Mutating a nanobody against OmpA

The target is the cell envelope biogenesis protein OmpA from Pseudomonadota, possibly just one domain of it. The site spans several strands and neighboring loops, mixing hydrophobic side chains with serines, glycines and aspartates. The binder is a nanobody of 119 residues.

Target sequence: MTNTGFTTCIPLARNGAAILLAAGMLLAPAAQADWYFGAKTGPMMIDVGGFDDPTNVGVLVGHEWGVVAGDIGVEAELTRTLDDGEFAGQDVKVDTQGLYAAFRTAGPVYLIGKAGVVRNEVEVGSSSGSDTGTALGAGVGFSIGIAQFELEYTRIDDDIDFLSLGLRF

Starting binder: QVQLVESGGGLVQAGGSLRLSCAASGSISNIVARGWYRQAPGKQRELVATIFNDGNTDYADSVKGRFTISRDNAKNTVYLQMNSLKPEDTAVYYCRHLLFDDNKLKYYWGQGTQVTVSS

Backbone model:
Amino acid sequence: MTNTGFTTCIPLARNGAAILLAAGMLLAPAAQADWYFGAKTGPMMIDVGGFDDPTNVGVLVGHEWGVVAGDIGVEAELTRTLDDGEFAGQDVKVDTQGLYAAFRTAGPVYLIGKAGVVRNEVEVGSSSGSDTGTALGAGVGFSIGIAQFELEYTRIDDDIDFLSLGLRF
Amino acid sequence: QVQLVESGGGLVQAGGSLRLSCAASGSISNIVARGWYRQAPGKQRELVATIFNDGNTDYADSVKGRFTISRDNAKNTVYLQMNSLKPEDTAVYYCRHLLFDDNKLKYYWGQGTQVTVSS
């Protein structure tokens, strides 16, 4: 029996992504690798009040391995604002670049869990800031033919919630 | 890190004027917006006026033409000139700044200053 007792180091869990990525790497020898790509869209909901949320579009690419309970993988995601948000008459944009450990359960309907690190850049009018922080996501998906449809909710850097509808192949 | 102190509130007759000041202390960089909110008894806090880093301003409809927001960056101070005051302007006025602090959007609030307009 492979030792799945990779110690979950709670102090490392300020970035839960590192623990999940390490667990995925330890499980990879039992997996059959698959590449996938996709696109997603949805609002980036900024926690501070007074904002009309921007709508982002993004692309993703990932590599996953089959395990007994589903698939574990690594996923890279880029998003940018397609339809600007608003704060008191100023345009709001959010751009993100992320790297996630992802787990999807088996079956034509499945659950999604993701943890990772994301660099986000928020622009409000002429002012902007960028930060890199942890992100945690959860969702559901279903398979139709070669496509998987996914609804996900991702909390980025404790400041931004991304509700997305996506398609991956 | 950033502290906001309001001053200039008080009691004034209807039709009168007041000027509120909001002095900021601490390290201030990468400002998005500075502004004023008010909260009347039993009501929700509402936006009154905002001034952005580029100097653009925005006002609530109820105060347009009567209130003017301005700034003095050398003093790290934002002002709200309130003219033609009405009893319905009676509220606690709060200064609020939105800025990138440690690269995250964050609101900072002052303690509030009471404005009372008697009829």
């Amino acid at each position: 029996m492979t030792n799945t007792g990779f110690t979950t180091c709670i102090p490392l869990a300020r970035n839960g992504a590192a623990i999940l990525l390490a667990a995925g790497m330890l499980l990879a020898p039992a997996a059959q690798a698959d590449w996938y790509f996709g696109a997603k869209t949805g609002p980036m909901m900024i926690d501070v009040g007074g904002f009309d949320d921007p709508t982002n579009v993004g692309v993703l690419v990932g590599h996953e391995w089959g395990v007994v309970a589903g698939d574990i993988g690594v996923e890279a995601e880029l998003t940018r604002t397609l339809d600007d948000g608003e704060f008191a008459g100023q345009d709001v944009k959010v751009d993100t670049q992320g790297l996630y450990a992802a787990f999807r359960t088996a079956g034509p309907v499945y659950l999604i869990g993701k943890a990772g690190v994301v660099r986000n850049e928020v622009e409000v009018g002429s002012s902007s800031g960028s930060d890199t922080g942890t992100a945690l996501g959860a969702g559901v998906g279903f398979s139709i033919g070669i496509a998987q449809f996914e609804l996900e909710y991702t909390r980025i850097d404790d400041d931004i919630d991304f509700l997305s509808l996506g398609l991956r192949f | 890190q950033v502290q906001l102190v309001e001053s200039g509130g008080g009691l004034v007759q209807a039709g009168g004027s007041l000027r509120l000041s909001c002095a900021a202390s601490g390290s201030i960089s990468n400002i998005v917006a500075r502004g004023w909110y008010r909260q009347a008894p039993g009501k929700q806090r509402e936006l009154v006026a905002t001034i952005f880093n580029d100097g653009n301003t925005d006002y609530a409809d109820s105060v347009k033409g009567r209130f003017t927001i301005s700034r003095d960056n050398a003093k790290n101070t934002v002002y709200l000139q309130m003219n033609s005051l009405k009893p319905e302007d009676t509220a606690v006025y709060y200064c609020r700044h939105l800025l990138f602090d440690d690269n995250k959007l964050k609101y900072y609030w002052g303690q509030g200053t009471q404005v009372t307009v008697s009829s």

Numbering runs sequentially along each chain and follows no antibody scheme. All structures here are models, and every effect on binding is computed from them, not measured.

At the start, the binder's CDR1 loop lies against target V124, S127 and S128, while CDR2 meets target F87, A88 and Q90. CDR3 reaches from target V48, G49, F51 and F87 across to V122, the stretch from S127 to D131, and D157, which forms a salt bridge with binder K104. All mutations are in the binder. Each mutant is built on and compared with the working design, meaning the best one so far.

1. Q: In CDR1, N30 hydrogen-bonds to the backbone of target S128, and V32 rests against target V124 and S127. What do you predict N30S+V32L does to target engagement? A: Probably much weaker engagement, so the starting binder remains the working design. The mutant has no reliable modelled pose. Serine may be too short for the hydrogen bond, or leucine too large for valine's space, but the pair cannot tell us which matters.

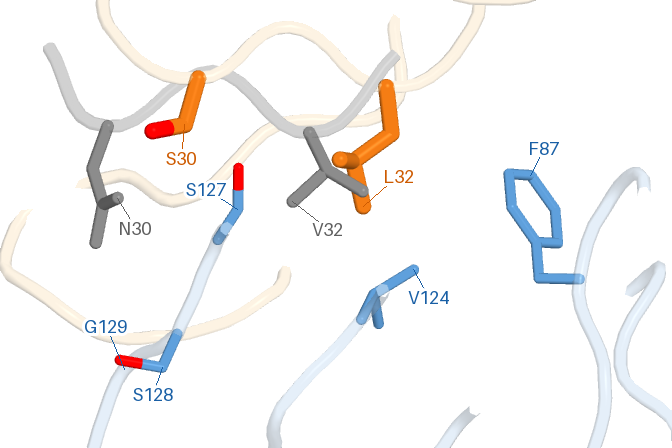
N30S+V32L near target V124, S127 and S128, with old side chains in gray, new ones in orange and target residues in blue. Throughout, dashed lines are the polar contacts of just the one model drawn; some don't hold up in repeat predictions, and the text doesn't count them.

2. Q: L98 in CDR3 sits against target F51 and F87. Can I order L98Y without worrying about losing binding? A: No, binding is predicted to drop, and the mutation is left behind. The complex no longer settles into a trustworthy arrangement. An aromatic ring might seem a natural partner for phenylalanines, but tyrosine is longer, more rigid and more polar than leucine, and it probably fits this spot poorly.

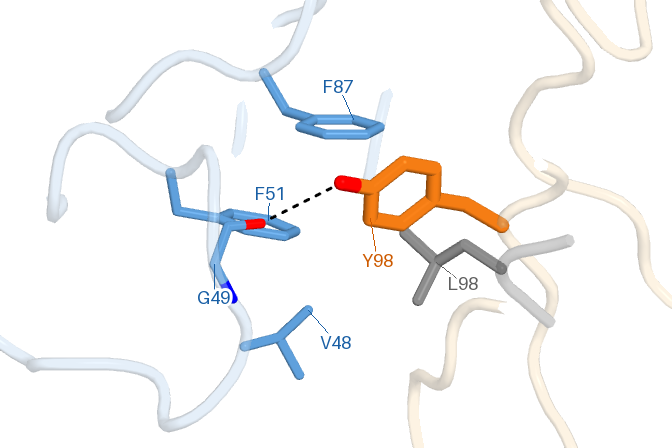
L98Y with target V48, F51 and F87.

3. Q: D58 in CDR2 grazes target A88. Y107 in CDR3 lies against target V48 and G49 and hydrogen-bonds to the G49 backbone. If you tried D58P+Y107R, what outcome for binding would you anticipate? A: A predicted decline, so neither is kept. P58 still grazes A88, while R107 retains only V48. Binder R96 gains contact with target F87, but binder N103 leaves target S130 and binder K104 loses its hydrogen bond to the target D157 backbone. CDR3 seems to shift, though either mutation could be responsible.

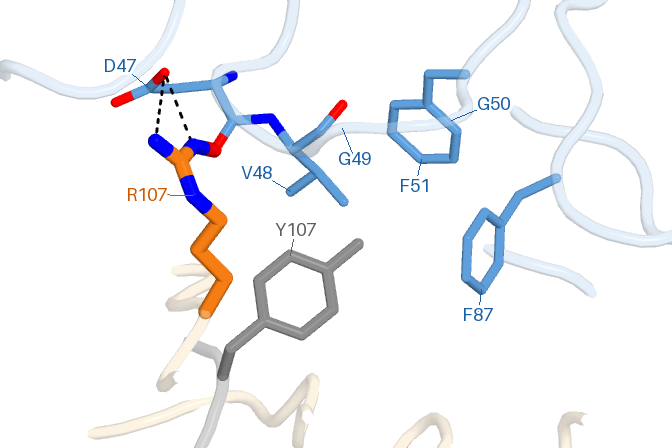
Y107R with target V48, G49 and F51.

4. Q: D54 in CDR2 only brushes target Q90 and S126, whereas F100 in CDR3 lies across target V122, S127, S128 and G129. How would D54S+F100Q affect engagement? A: It probably weakens sharply, and the working design stands. No dependable pose emerges. Glycine and serine leave a strand's backbone accessible to a flat ring, which flexible, polar glutamine would imitate badly. That makes F100Q the likelier cause, although D54S is not cleared.

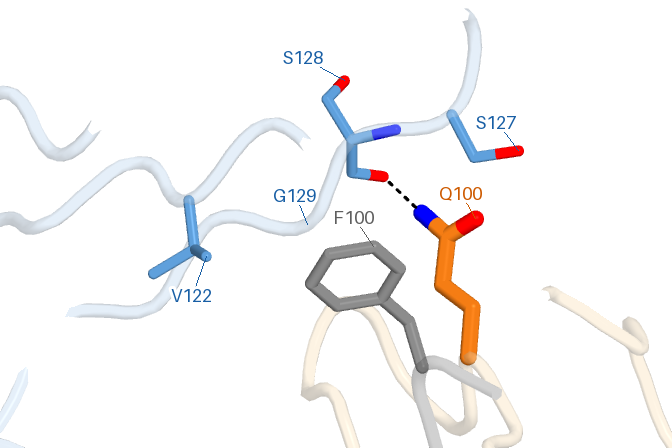
F100Q with target V122, S127, S128 and G129.

5. Q: L105 in CDR3 nestles against target V48 and F51, and D54 has its light touch on target Q90 and S126. Can I order D54H+L105V and expect to keep binding? A: No, a large drop is predicted, and both are discarded. The binder cannot be placed with confidence. Valine may fall short of the hydrophobic patch that leucine reaches, but replacing an acid with a ring at position 54 could also contribute.

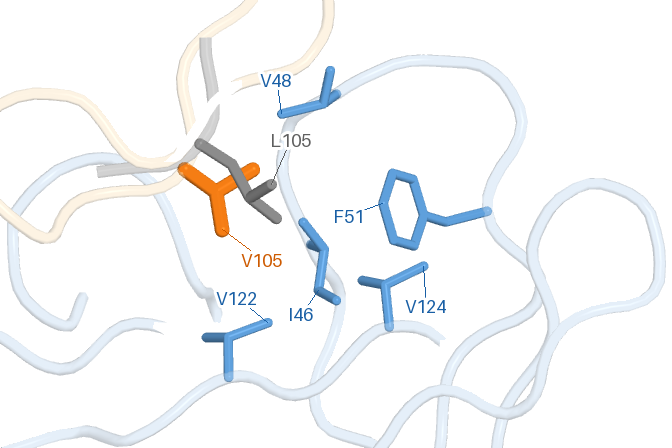
L105V with target I46, V48 and F51.

6. Q: F52 in CDR2 covers target F87, A88 and Q90, and Y107 holds target V48 and G49. What would you anticipate from F52L+Y107R? A: A decline in modelled binding, so the working design is unchanged. L52 keeps only Q90, and R107 touches V48 and hydrogen-bonds to its backbone. Binder V32 trades target S127 for F87, and binder L98 gains target V48. Meanwhile, binder N103 loses target D131, and K104 again loses its backbone hydrogen bond to target D157. Both mutations remove a ring, and the new contacts apparently do not compensate.

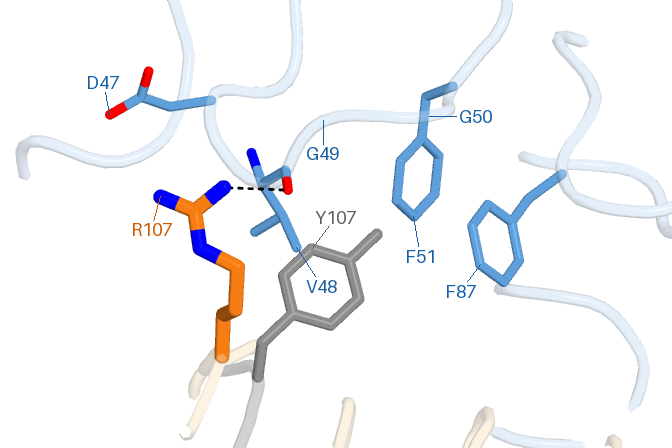
Y107R, made alongside F52L, with target V48, G49 and F51.

7. Q: F52Y adds a hydroxyl to the ring lying on target F87, A88 and Q90. What is your prediction for engagement? A: Probably weaker engagement, and F52 stays. Y52 keeps F87 and A88 but loses Q90. Binder V32 and A33 pick up target F87, and binder N53 hydrogen-bonds to target S127, while V32 leaves S127 and binder N103 leaves target D131. Accommodating the hydroxyl may nudge the whole binder into a less favorable position.

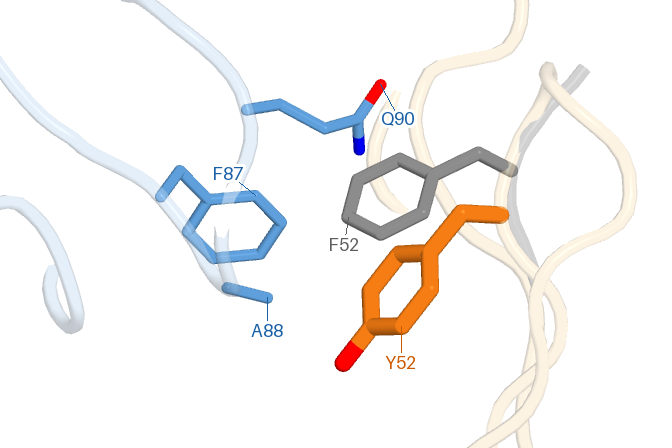
F52Y with target F87, A88 and Q90.

8. Q: The side chain of N30 hydrogen-bonds to the backbone of target S128. Is N30M safe to order? A: Yes, predicted binding holds about steady, though without a gain it is not adopted. M30 barely reaches S128. Binder I31 loses its backbone hydrogen bond to target S127, binder N103 loses target S130, and binder T50 gains target A88. These CDR1 hydrogen bonds appear dispensable, which shifts suspicion toward V32L in mutant 1 without settling the matter.

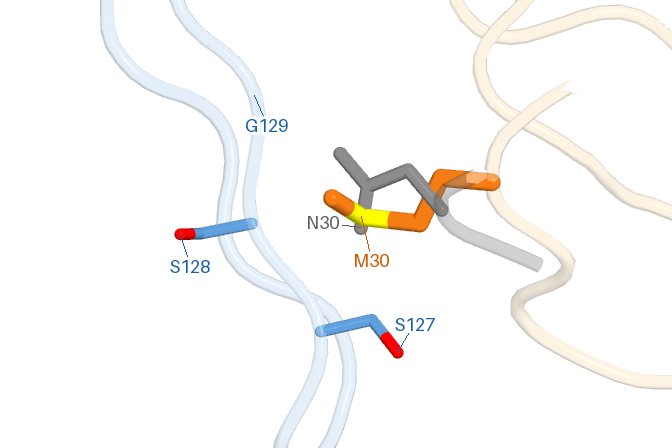
N30M with target S127, S128 and G129.

9. Q: F100 spans target V122 and S127 through G129. If you tried F100Y, what would you expect? A: A steep predicted decline, so F100 stays. The modelling yields no convincing pose. Here a single hydroxyl is the only change. Perhaps the ring's tip has no spare room, or the hydroxyl would be buried without a hydrogen-bonding partner.

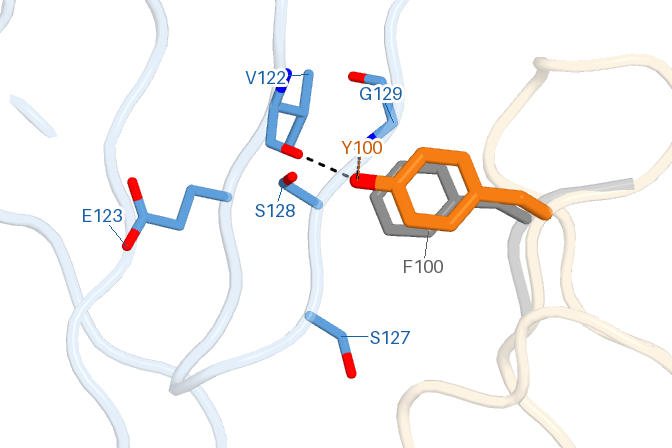
F100Y with target V122, E123, S127, S128 and G129.

10. Q: Y107 contacts target V48 and G49, with a hydrogen bond to the G49 backbone. What consequence do you predict for Y107H? A: Probably stronger engagement, and this becomes the working design. H107 keeps V48, while binder R96 now makes the hydrogen bond to G49. Binder T50 gains target A88, and binder N30 loses its bond to target S128. The compact ring may let R96 approach the target loop. Arginine at 107 also gave up G49, but in those paired mutants R96 did not take over the bond.

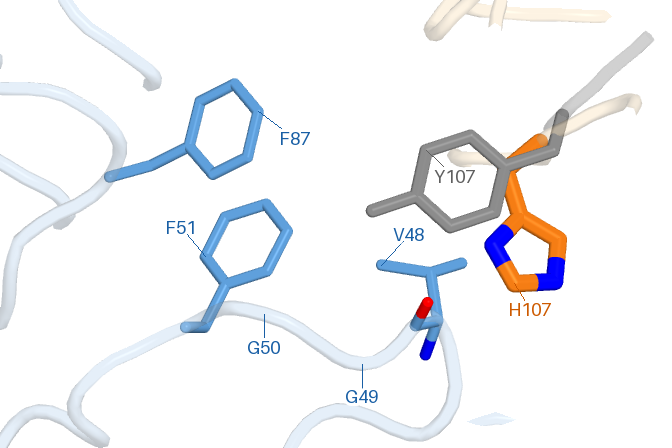
Y107H with target V48, G49 and F51.

11. Q: V32 touches target V124 and S127, and F52 touches target F87, A88 and Q90. Can I add V32M+F52H without losing binding? A: No, binding likely drops a long way, and the working design keeps only Y107H. There is no credible pose to inspect. Methionine may crowd position 32, and histidine brings polarity to a ring that meets a hydrophobic patch. Either could explain the result.

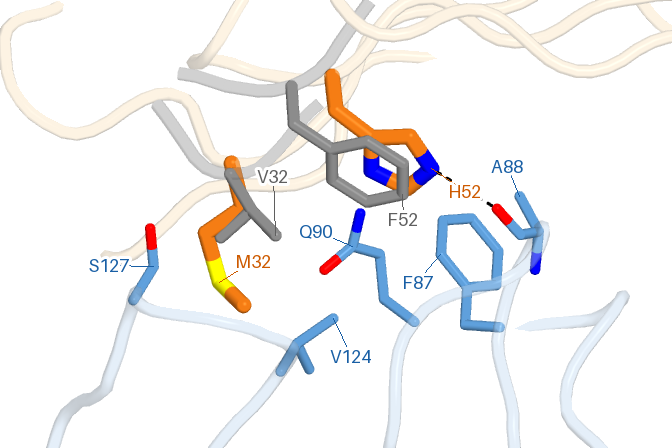
V32M+F52H with target F87, A88, Q90, V124 and S127.

12. Q: N53 in CDR2 makes only glancing contact with target S127. What outcome would you anticipate for N53D? A: Essentially no predicted change, and N53 is retained. D53 has no persistent contact with the target. The position probably sits at the rim, where a new negative charge can face water at little cost or benefit.

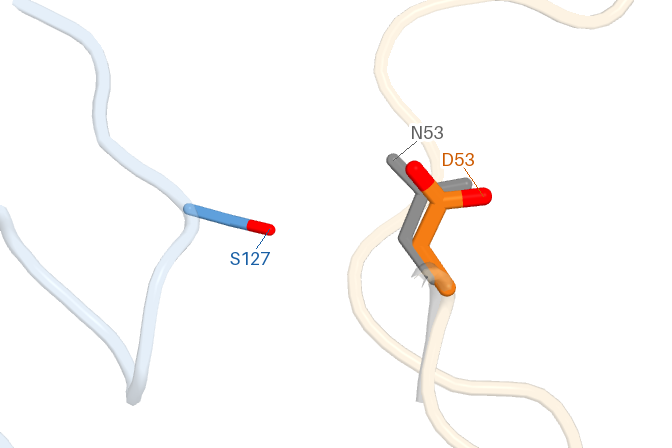
N53D with target S127.

13. Q: F100L puts a branched hydrophobic side chain in place of the ring on target V122, S127, S128 and G129. What happens to engagement? A: It is predicted to be far weaker, so the mutation is rejected. Again the pose is uncertain. Hydrophobicity alone seems insufficient. Together with the glutamine and tyrosine mutants, this suggests that the surface suits a side chain that is both flat and nonpolar.

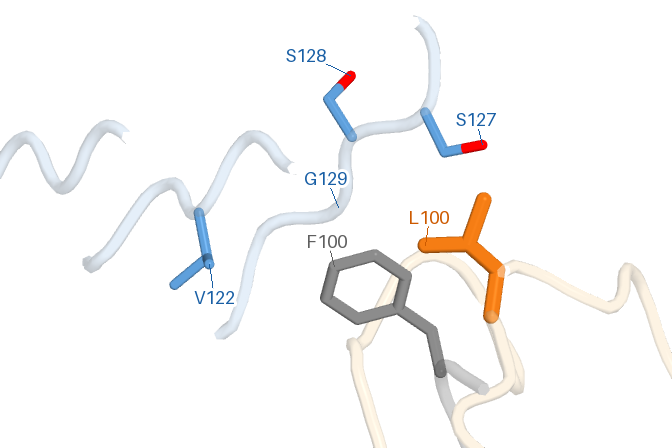
F100L with target V122, S127, S128 and G129.

14. Q: V32 leans on target V124 and S127. Can I order V32A without worry? A: Yes, modelled binding should hold steady, although the working design keeps valine. A32 retains V124 and lets go of S127. Binder N30 regains its hydrogen bond to target S128, and binder A33 meets target F87. Position 32 thus tolerates shrinking. The poor leucine and methionine mutants fit a size limit, but each carried a second mutation.

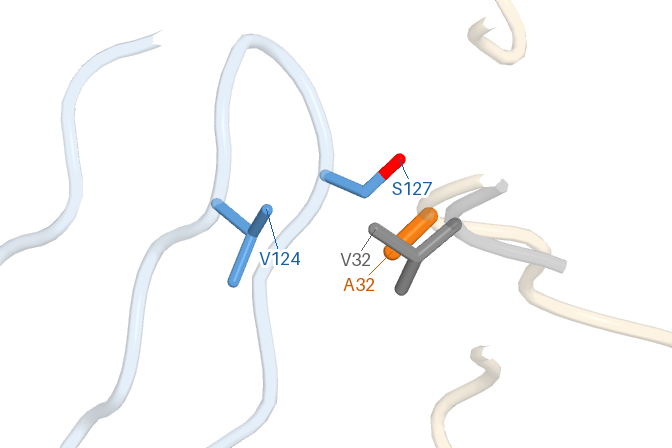
V32A with target V124 and S127.

15. Q: N56 in CDR2 just skims target Q90. If you tried N56I, what would you anticipate for binding? A: A predicted improvement, and N56I joins Y107H in the working design. I56 still only skims Q90, so the contacts do not explain the gain. A branched side chain might steady CDR2, but that is a guess.

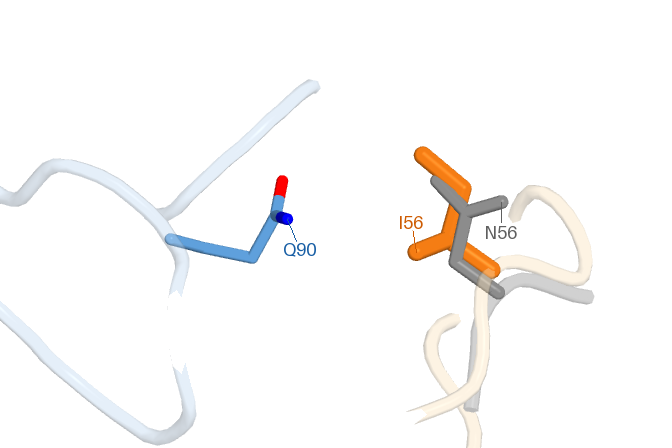
N56I with target Q90.

16. Q: In the working design, D54 now hydrogen-bonds to target S126, and F100 still covers target V122 and S127 through G129. What do you predict for D54V+F100H? A: Probably much weaker engagement, and neither is carried forward. No well-defined pose is found. Valine cannot make the side-chain hydrogen bond, and histidine is smaller and more polar than phenylalanine. The earlier results at position 100 make F100H a plausible cause, but its share cannot be separated from that of D54V.

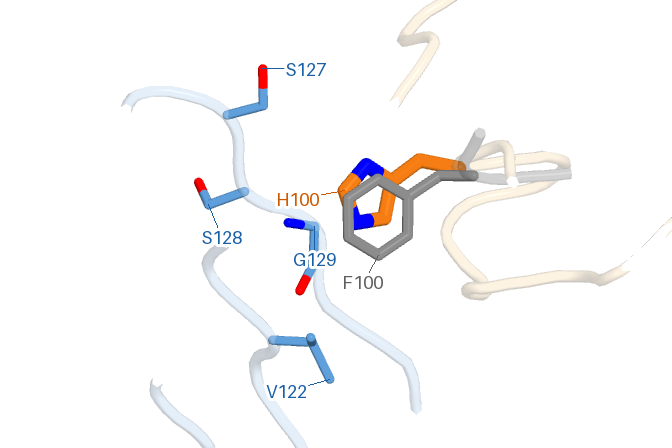
F100H with target V122, S127, S128 and G129.

17. Q: D58 now rests on target A88, and L98 on target V48, F51 and F87. Can I order D58Y+L98I without losing binding? A: Yes, binding is predicted to improve, and both enter the working design. Y58 lies against A88, while I98 keeps F51 and F87 but releases V48. Binder L47 loses target A88. Tyrosine may suit the nonpolar alanine better than aspartate does, and isoleucine preserves the aliphatic size that L98Y abandoned. The credit belongs to the pair.

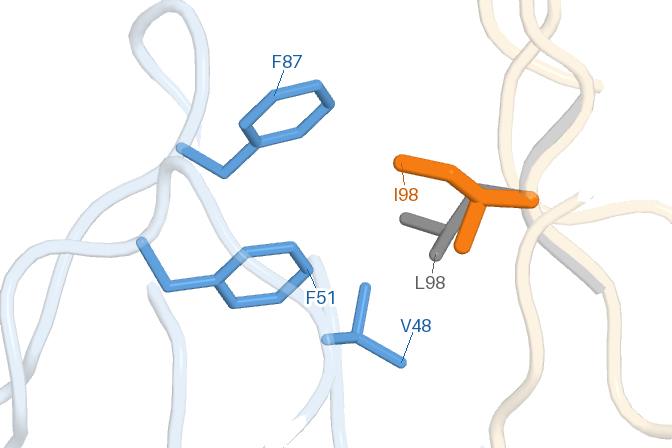
L98I with target V48, F51 and F87.

18. Q: N103 in CDR3 sits against target D131. What outcome would you anticipate from N103H? A: Essentially no change in predicted binding, so N103 stays. H103 touches the same aspartate. Both side chains are polar and of moderate size, and they probably serve about equally well here.

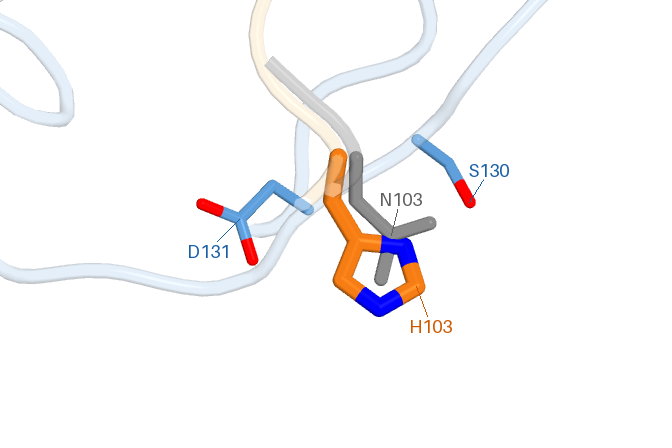
N103H with target S130 and D131.

The best design overall carries N56I+D58Y+L98I+Y107H. It is predicted to bind far better than the starting nanobody, and its interface is modelled with confidence.

Final binder: QVQLVESGGGLVQAGGSLRLSCAASGSISNIVARGWYRQAPGKQRELVATIFNDGITYYADSVKGRFTISRDNAKNTVYLQMNSLKPEDTAVYYCRHILFDDNKLKHYWGQGTQVTVSS

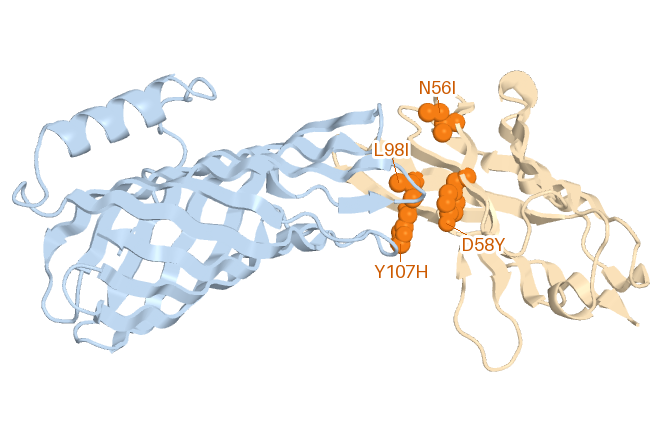
The whole final complex, with the target in pale blue, the binder in pale orange and the side chains that differ from the start as orange spheres.

For this target, the predictions favor closely fitted nonpolar contacts at the center. Binder position 100 calls for phenylalanine over target V122 and S127 through G129, and position 52 for phenylalanine against target F87, A88 and Q90. Position 98 suits isoleucine or leucine against target F51 and F87. Leucine at 105 is worth keeping on target V48 and F51, though its replacement was tested only in a pair. Valine or alanine serves at 32, beside target V124.

Around that center, the predictions favor histidine at binder position 107 on target V48, with binder R96 bonding to the target G49 backbone. They also favor isoleucine at 56, and tyrosine at 58 in company with I98. Binder D54 bonds to target S126 and binder K104 pairs with target D157, although neither is tested alone. Positions 30, 53 and 103 accept the single swaps tried.

The clearest things to avoid are tyrosine at 52, 98 or 100 and leucine at 100, each predicted to weaken binding by itself. Larger side chains at 32, arginine at 107 and the other replacements at 52, 54 and 100 deserve caution, on the weaker evidence of paired mutations.